Client: A methionine on a helix, surrounded by hydrophobic antibody side chains, marks this site on a CRM domain-containing protein from Acidobacteriota.

The target is: MLTPRQRQHLKAKAHPLKANVHIGKAGLTDALAQELDVMLESLELMKLRLNQNTPEDEASAVEALTAKVPGLEVVRVLGHTVLVFRASRNKPTAYPLP

The starting antibody Fv is: VH: QVQLQESGPGLVKPSETLSLTCTVSGFSISDHLWHWVRQAPGKGLEWLGVISVYEPNDYNTPFTSRLTISVDTSKNQFSLKLSSVTAADTAVYYCARETLMSLDHWGQGTLVTVSS VL: EIVLTQSPDFQSVTPKEKVTITCRASQSVLIFLHWYQQKPDQSPKLLIKHATRLLSGIPSRFSGSGSGTDFTLTINSLEAEDAATYYCQQNFEYPHTFGQGTKLEIK

Structure prediction before any mutation:
Amino acid sequence: MLTPRQRQHLKAKAHPLKANVHIGKAGLTDALAQELDVMLESLELMKLRLNQNTPEDEASAVEALTAKVPGLEVVRVLGHTVLVFRASRNKPTAYPLP
Amino acid sequence: QVQLQESGPGLVKPSETLSLTCTVSGFSISDHLWHWVRQAPGKGLEWLGVISVYEPNDYNTPFTSRLTISVDTSKNQFSLKLSSVTAADTAVYYCARETLMSLDHWGQGTLVTVSS
Amino acid sequence: EIVLTQSPDFQSVTPKEKVTITCRASQSVLIFLHWYQQKPDQSPKLLIKHATRLLSGIPSRFSGSGSGTDFTLTINSLEAEDAATYYCQQNFEYPHTFGQGTKLEIK
């Protein structure tokens, strides 16, 4: 569970990031969750976008992400953009937490 | 089954505008990122730019003043316009779908020749 | 801009031999390096995504390795149908870039 200071730190680091993943009509499938697991291990900090045609609202998307992607922390939800974090276990993190 | 198909004129005069359309079937254009890539005869692949319904476009630096990529969700199509063409713009033009940071589906390509 | 440099530019190979193609990035692209096959008069075809992930329907003789700046495509027992030009590509950052290509021919 991220502390408020840690969330603020990650939000600042995320400012220049673009949403690399769009969650659309099919929603957060198990296949997409597996792909997110791989990407998150490499990128550690990512922005996702919930497209307007997704069946999931923000709350259900947060629940699905945390259930389907082990160790994923939701840092922020802002409009249709979800900021997620998980420090790599296989390399030194690029995002040391205060 | 063909899922991305480029269409447009195969011959364009110098100084005019090259205009192409990619028709998408089997996927919703709103769910992915869409790219244009070209290949001059005997040369390698050159990335031109990307569009999605929800994010600003990004264009390769040499093309920022001449290139427009647009999307028509009602027709499930996206398009390319390249203004002020020269012989150097002669190439095969491909449309492609991006999923999870890779180009996993490509059109068949269409040759556009710039000649007077 | 991230430059991708492939080696070799061209290779003539005997069927059933092992072929290795390398791609070096001018700065780290993490795992976001992909390999495409392009046969004459055809569009590119994605073989390997995220450095090592073989696409469904691609023969298991193809494999990819590497991360960061140094990447390798391996064809473990070359078939005649593998004669093509191979490209690496990064889409870790804009502008997206391709390597210059490696042409494989069959002896």
């Amino acid at each position: 569970m991220l502390t408020p200071r840690q969330r603020q730190h990650l939000k600042a680091k995320a400012h220049p990031l673009k949403a690399n993943v769009h969650i659309g009509k099919a929603g957060l499938t198990d296949a997409l969750a597996q792909e997110l697991d791989v990407m998150l291990e490499s990128l550690e900090l990512m922005k996702l976008r919930l497209n307007q045609n997704t069946p999931e609202d923000e709350a259900s998307a947060v629940e699905a992400l945390t259930a389907k992607v082990p160790g994923l922390e939701v840092v922020r939800v802002l409009g249709h953009t979800v900021l997620v974090f998980r420090a790599s276990r296989n390399k030194p993190t690029a995002y040391p937490l205060p | 089954q063909v899922q991305l198909q480029e269409s447009g004129p195969g011959l364009v005069k110098p100084s005019e505008t090259l205009s192409l359309t990619c028709t998408v079937s089997g996927f919703s254009i709103s769910d992915h990122l869409w790219h244009w890539v070209r290949q001059a005869p005997g040369k390698g692949l050159e990335w031109l730019g990307v569009i999605s319904v929800y994010e600003p476009n990004d264009y390769n630096t040499p093309f920022t003043s001449r290139l427009t990529i647009s999307v028509d969700t009602s027709k499930n199509q996206f398009s390319l316009k390249l203004s002020s063409v020269t012989a150097a713009d002669t190439a095969v033009y491909y449309c492609a779908r991006e999923t999870l940071m890779s180009l996993d589906h490509w059109g068949q390509g269409t040759l556009v020749t710039v000649s007077s | 801009e991230i430059v991708l440099t492939q080696s070799p530019d061209f290779q003539s190979v005997t069927p059933k031999e092992k072929v290795t193609i390398t791609c070096r990035a001018s700065q780290s692209v993490l795992i976001f390096l992909h390999w495409y096959q392009q046969k004459p008069d055809q569009s590119p075809k994605l073989l390997i995504k995220h450095a090592t992930r073989l696409l469904s329907g691609i023969p298991s003789r193809f494999s990819g390795s590497g991360s960061g700046t140094d990447f390798t495509l391996t064809i473990n027992s070359l078939e005649a149908e593998d004669a093509a030009t191979y490209y690496c590509q990064q889409n870790f950052e804009y502008p997206h870039t391709f390597g210059q290509g490696t042409k494989l021919e069959i002896k």

Consultant: Every structure and binding outcome here is computed, not measured in an assay. Numbering is sequential along each chain. Antibody residues are labelled heavy-chain or light-chain; the rest are the target's.

Client: Characterise the effect of heavy-chain Ser30→His and Glu55→Thr. The serine's backbone hydrogen-bonds to Asn51; the glutamate grazes Ala19, His22 and Arg49.

Consultant: Unfavourable: predicted binding suffers. The mutant has no reliable placement on the target, so contacts cannot explain why.

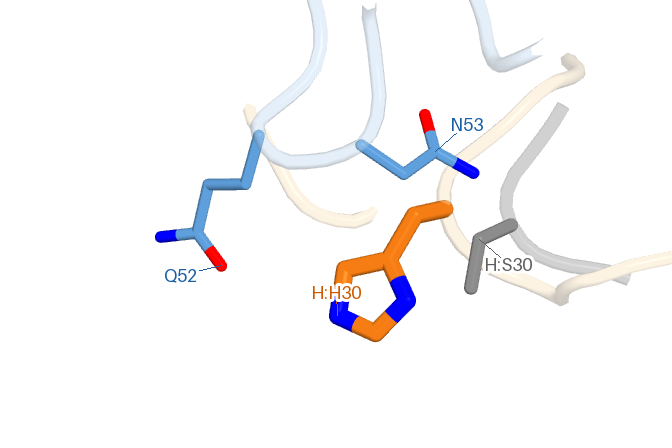
Heavy-chain Ser30→His near Gln52 and Asn53, with the old side chain gray, the new one orange and target residues blue. Each close-up shows one of several predicted models, with close polar atoms joined by dashes; the text counts only contacts that most of the models share.

Client: Is the mutant with heavy-chain Asp31→Glu and Leu100→Ile a stronger binder than the start? The aspartate hydrogen-bonds to Asn53 and the Lys25 backbone; the leucine rests against Val21, Leu32, Glu35 and Met39.

Consultant: No, it is predicted to be weaker, and its docking is uncertain. Both substitutions preserve chemistry, so length or branching may matter.

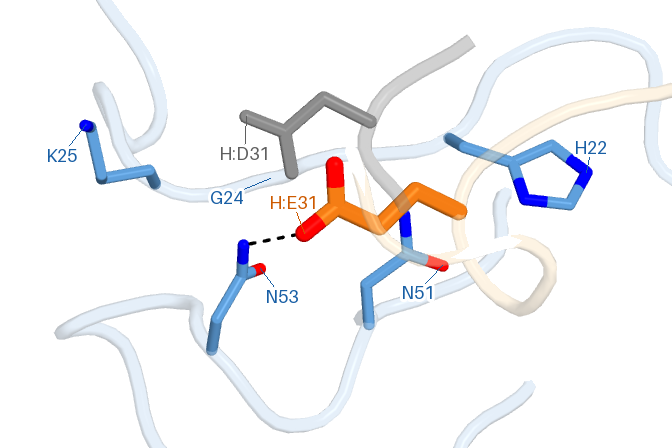
Heavy-chain Asp31→Glu near Lys25, Asn51 and Asn53.

Client: True or false: heavy-chain Tyr54→Gln and Glu55→Gln with light-chain Arg53→Phe change binding very little. The tyrosine lies against Arg49, Asn51 and Gln52, bonding to Gln52's backbone; the glutamate touches only lightly; the arginine salt-bridges Glu35.

Consultant: False; modelled binding deteriorates. No dependable structure emerges, though losing the tyrosine's packing or the salt bridge could contribute.

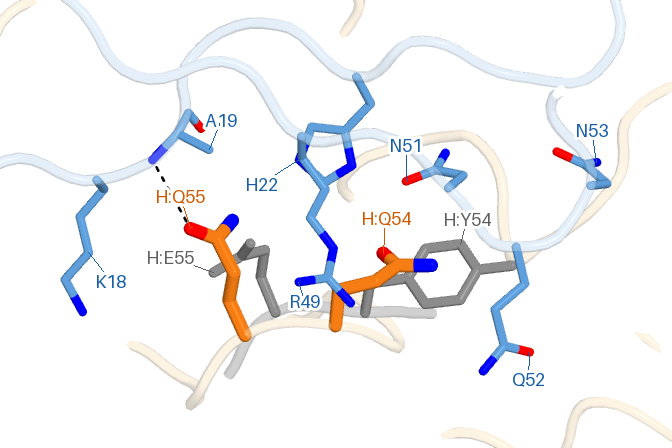
Heavy-chain Tyr54→Gln and Glu55→Gln near Ala19, His22, Arg49 and Gln52.

Client: Heavy-chain Asp31→Gly and Asp58→Tyr with light-chain Ile31→Leu would impair recognition. True? The originals respectively hydrogen-bond to Lys25 and Asn53, salt-bridge Lys18, and touch Ser42.

Consultant: True, recognition is expected to suffer. The complex is unresolved, but removing two carboxylates with polar partners is a plausible cost.

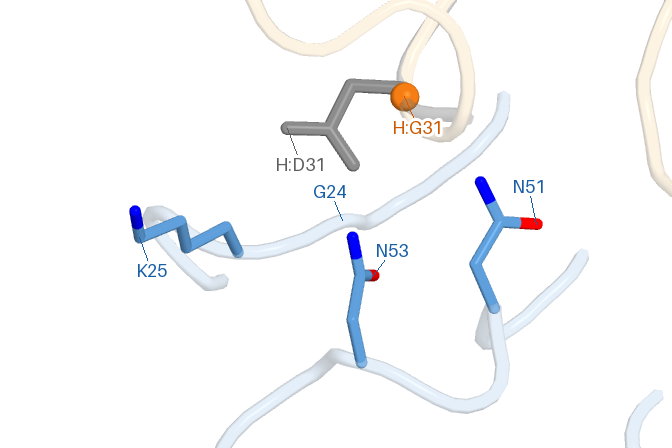
Heavy-chain Asp31→Gly, laid onto the earlier pose, near Lys25, Asn51 and Asn53.

Client: Would heavy-chain Ser52→Asp make the starting design worse or better? The serine just brushes His22.

Consultant: Far better, by prediction, so this becomes the best design so far. The aspartate hydrogen-bonds to His22, and heavy-chain Tyr54 trades packing against Asn51 for His22. The carboxylate probably reaches the imidazole more readily than serine's short hydroxyl.

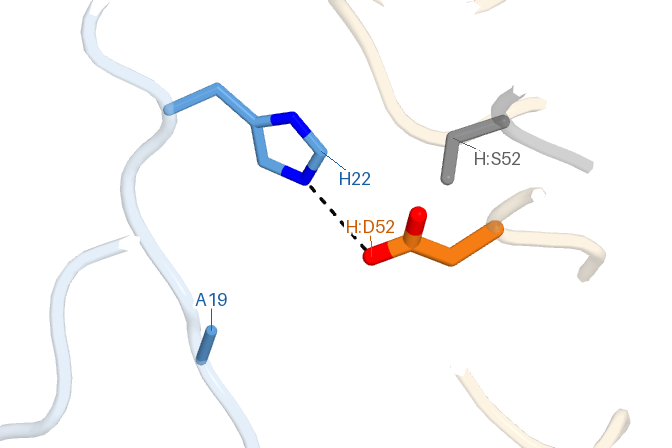
Heavy-chain Ser52→Asp near Ala19 and His22.

Client: From there, do heavy-chain Leu33→Asn and Leu100→Asp weaken or strengthen binding? The first leucine skims His22; the second sits against Val21, Glu35 and Met39.

Consultant: They greatly weaken predicted binding. The asparagine bonds to Ala19's backbone, but the aspartate lands near Glu35, the antibody shifts, and hydrogen bonds to Asn51 and Asn53 disappear. Charge repulsion and lost hydrophobic packing are likely causes.

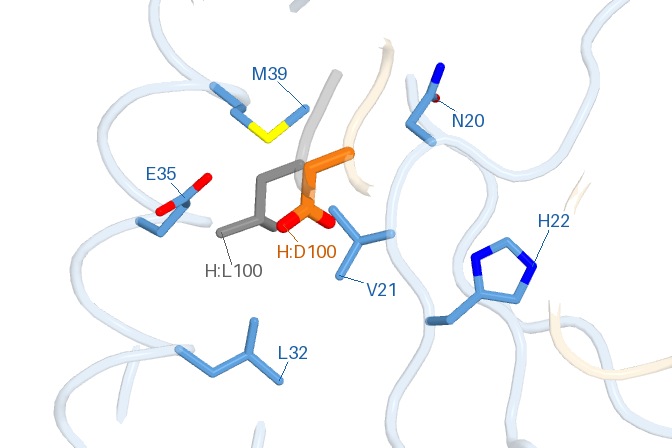
Heavy-chain Leu100→Asp near Val21, Glu35 and Met39.

Client: What is the effect of heavy-chain Tyr54→Lys with light-chain Phe32→Val? The tyrosine contacts His22 and Arg49; the phenylalanine covers Met39, Ser42 and Leu43.

Consultant: Unfavourable: computed binding suffers. The lysine keeps only Arg49, and the valine scarcely reaches Leu43. Gains elsewhere, including a salt bridge from heavy-chain Asp52 to Arg49, apparently cannot replace the two rings.

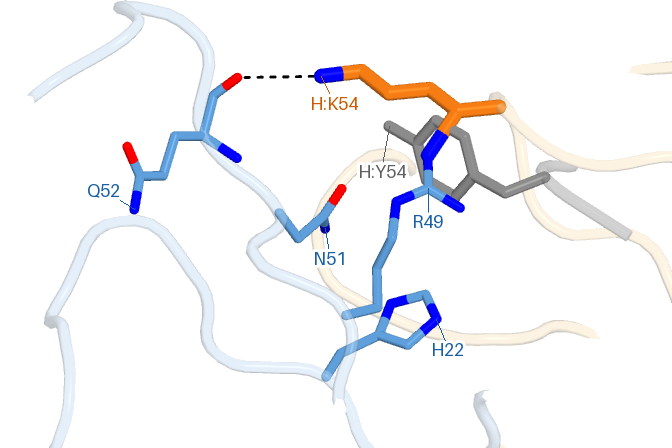
Heavy-chain Tyr54→Lys near His22 and Arg49.

Client: Do heavy-chain Ser28→Thr and light-chain Phe32→Arg give a stronger binder? The serine has no lasting contact; the phenylalanine covers that same helical patch.

Consultant: No, a far weaker one is predicted, with no trustworthy binding geometry. A charge beside hydrophobic Met39 and Leu43 is the likelier problem, though it is not tested alone.

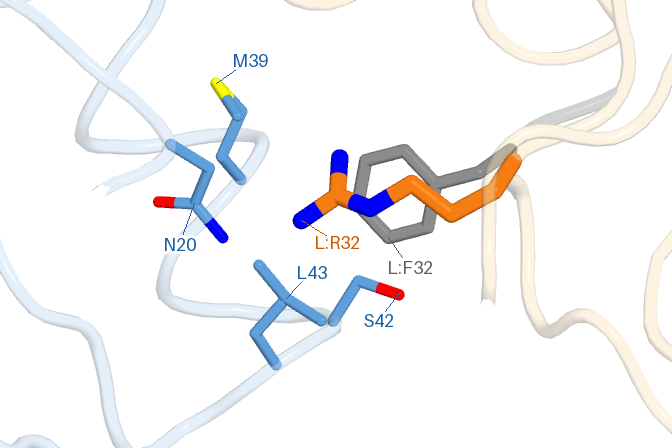
Light-chain Phe32→Arg, laid onto the earlier pose, near Met39, Ser42 and Leu43.

Client: True or false: heavy-chain Tyr54→Ser, Glu98→Gln and Thr99→Gly change binding very little. Only the tyrosine has steady partners, His22 and Arg49.

Consultant: False; predicted binding deteriorates sharply, and the docking is unsettled. Glycine might loosen CDR-H3, compounding the ring's loss, but the effects cannot be separated.

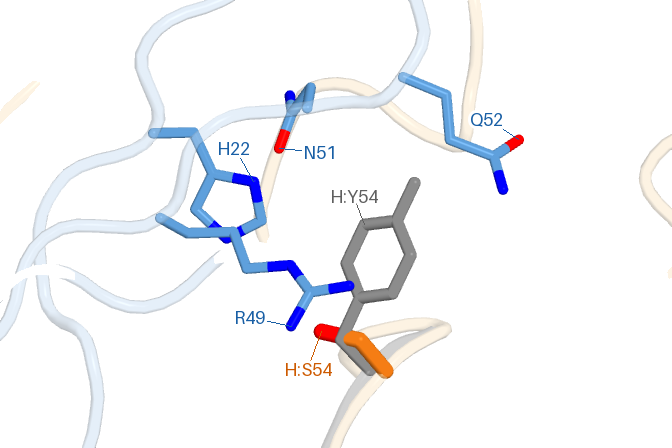
Heavy-chain Tyr54→Ser, laid onto the earlier pose, near His22 and Arg49.

Client: Heavy-chain Leu33→Lys with light-chain Phe92→Leu would impair recognition. True? The old leucine grazes His22; the phenylalanine leans on Leu43.

Consultant: Not true; modelled recognition improves greatly, and both substitutions are kept. The lysine and heavy-chain Glu55 both hydrogen-bond to Ala19's backbone, while the new leucine hardly meets Leu43. Lysine's long reach and amino group plausibly suit a loop carbonyl, although either substitution could contribute.

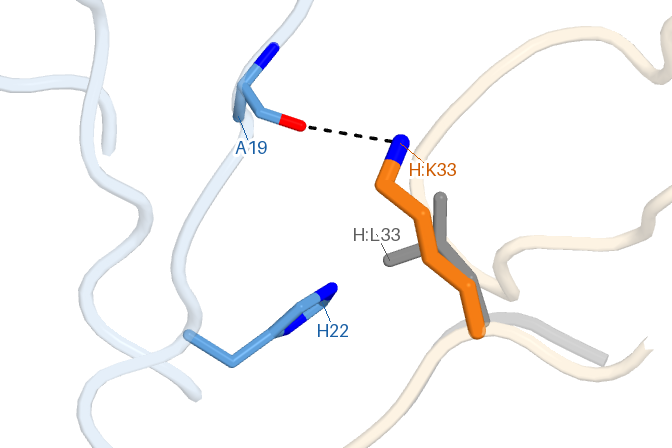
Heavy-chain Leu33→Lys near Ala19 and His22.

Client: Would light-chain Leu30→Lys make binding worse or better? The leucine lightly touches the target's Ser42, Leu43 and Lys91.

Consultant: Neither, in the prediction, so it is not adopted. The lysine merely brushes Ser42 and Leu43, suggesting a tolerant rim position.

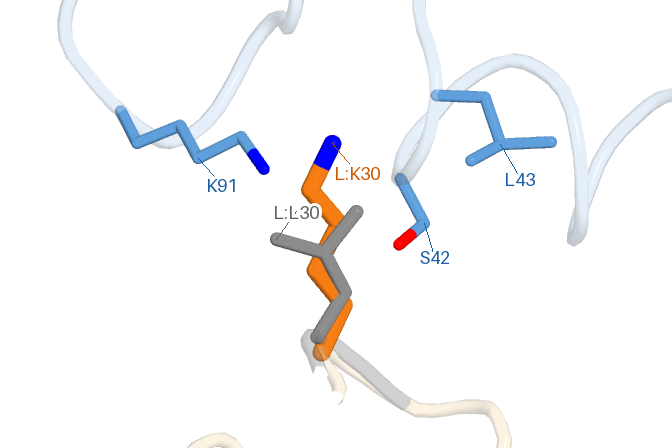
Light-chain Leu30→Lys near the target's Ser42, Leu43 and Lys91.

Client: Does light-chain Leu30→Lys, combined with light-chain Asn91→Ser and heavy-chain Asn57→Pro, weaken or strengthen binding? Neither asparagine has a persistent target contact.

Consultant: It strengthens predicted binding, and all three join the best design so far. The lysine stays peripheral and the serine and proline make no steady contact, but heavy-chain Glu55 gains a salt bridge to Arg49. The benefit looks indirect, perhaps through proline stiffening CDR-H2.

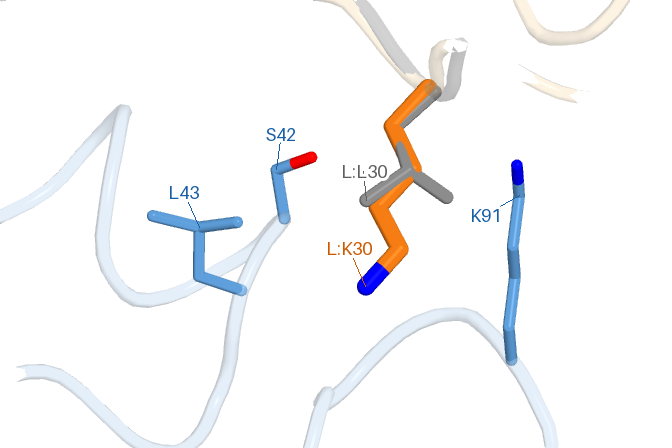
Light-chain Leu30→Lys beside the target's Ser42, Leu43 and Lys91.

Client: Characterise heavy-chain His32→Tyr, Asp52→Glu and Tyr54→Gly. The histidine skims His22 and the aspartate bonds to it; the old tyrosine contacts His22, Arg49, Asn51 and Gln52's backbone.

Consultant: Neutral: computed binding is essentially unaltered, and none is kept. The new tyrosine still skims His22, glycine loses contact, and glutamate bonds to His22 while salt-bridging Arg49. The backbone of heavy-chain Val53 also bonds to Arg49, so polar gains may offset the missing ring.

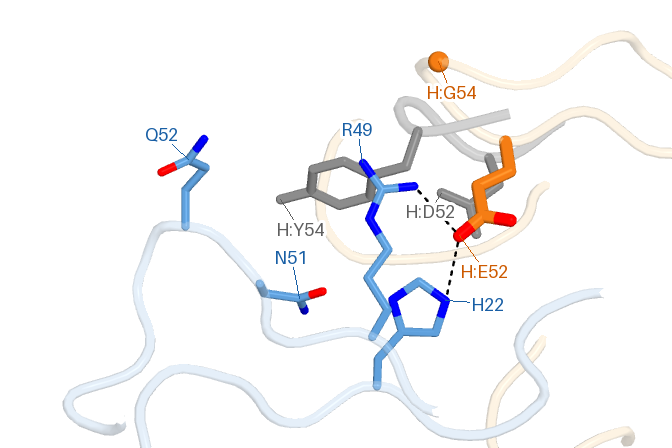
Heavy-chain Tyr54→Gly and Asp52→Glu near His22, Arg49, Asn51 and Gln52.

Client: Is heavy-chain Tyr54→Met alone, replacing that same ring, a stronger binder than the best design so far?

Consultant: No, it is predicted to be about equivalent, so tyrosine stays. Methionine lies against Arg49 only, but heavy-chain Asp52 salt-bridges Arg49 and the backbone of heavy-chain Asp31 bonds to His22 and Asn51. Neighbours seem able to compensate.

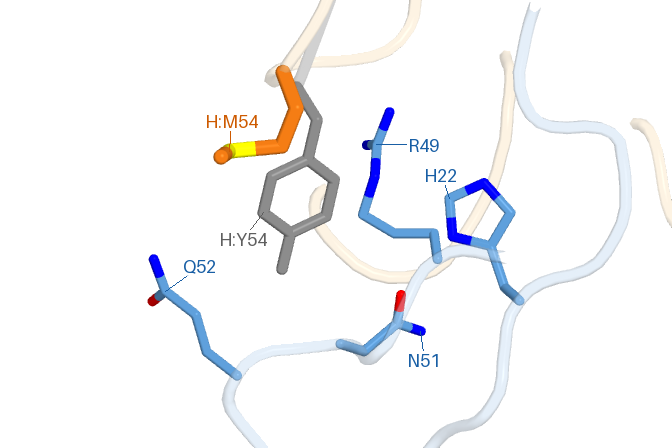
Heavy-chain Tyr54→Met near His22, Arg49, Asn51 and Gln52.

Client: True or false: heavy-chain Lys33→Ala with light-chain Leu54→Ser changes binding very little. The lysine bonds to Ala19's backbone; the leucine has no stable target partner.

Consultant: False; expected binding deteriorates. Alanine only grazes His22 and cannot supply that hydrogen bond, the likeliest explanation, although the serine may contribute.

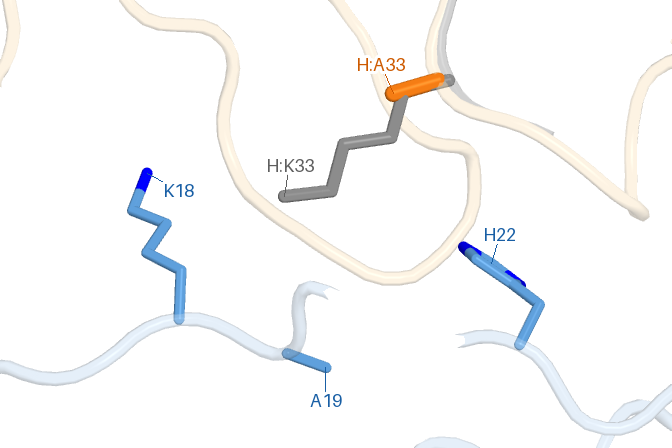
Heavy-chain Lys33→Ala near Lys18, Ala19 and His22.

Client: Heavy-chain Asp52→Tyr with light-chain Tyr94→Gln would impair recognition. True? The aspartate hydrogen-bonds to His22; the light-chain tyrosine brushes Lys18.

Consultant: Not true; predicted recognition stays roughly steady, and neither is adopted. The new tyrosine rests on His22 and bonds to Arg49, while glutamine makes no lasting contact. Heavy-chain Tyr54 leaves His22 and heavy-chain Glu55 loses its Ala19 bond, so gains and losses probably cancel.

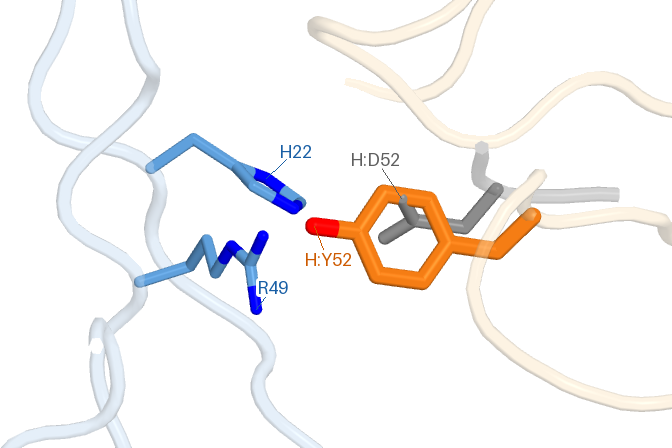
Heavy-chain Asp52→Tyr near His22 and Arg49.

Client: Which design ranks best overall?

Consultant: The one carrying heavy-chain Leu33→Lys, Ser52→Asp and Asn57→Pro with light-chain Leu30→Lys, Asn91→Ser and Phe92→Leu. It is predicted to bind far better than the start, with a confidently modelled interface.

Its sequence is: VH: QVQLQESGPGLVKPSETLSLTCTVSGFSISDHKWHWVRQAPGKGLEWLGVIDVYEPPDYNTPFTSRLTISVDTSKNQFSLKLSSVTAADTAVYYCARETLMSLDHWGQGTLVTVSS VL: EIVLTQSPDFQSVTPKEKVTITCRASQSVKIFLHWYQQKPDQSPKLLIKHATRLLSGIPSRFSGSGSGTDFTLTINSLEAEDAATYYCQQSLEYPHTFGQGTKLEIK

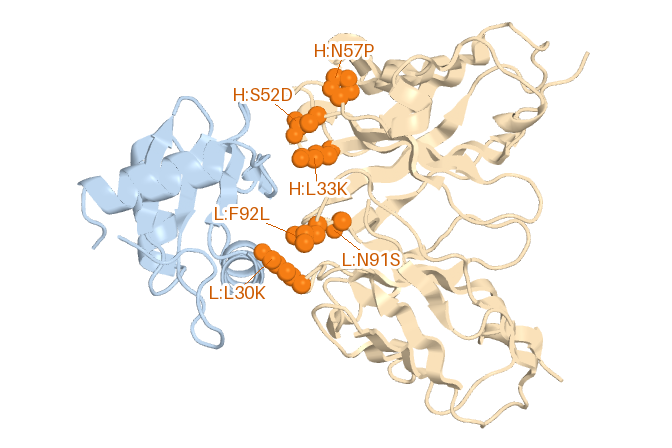
The final complex, with the target pale blue, the antibody pale orange and side chains differing from the start as orange spheres.

Client: What does this target want from a binder?

Consultant: On the helix, the predictions favor hydrophobic cover for Met39 from heavy-chain Leu100 and Met101 and light-chain Phe32, with positive light-chain Lys49 and Arg53 facing Glu35.

On the strands and loops, they favor polar partners: heavy-chain Asp52 for His22, the only gain isolated to one substitution, and heavy-chain Lys33 for Ala19's backbone. Heavy-chain Asp31 bonds to Asn51 and Asn53, while heavy-chain Glu55 and Asp58 pair with the target's Arg49 and Lys18. Heavy-chain position 54 accepts tyrosine or methionine, and heavy-chain position 52 tolerates glutamate or tyrosine in the combinations tried.

They disfavor an acid beside Glu35, a small or charged residue at light-chain position 32, and alanine at heavy-chain position 33, although each warning rests on combined substitutions.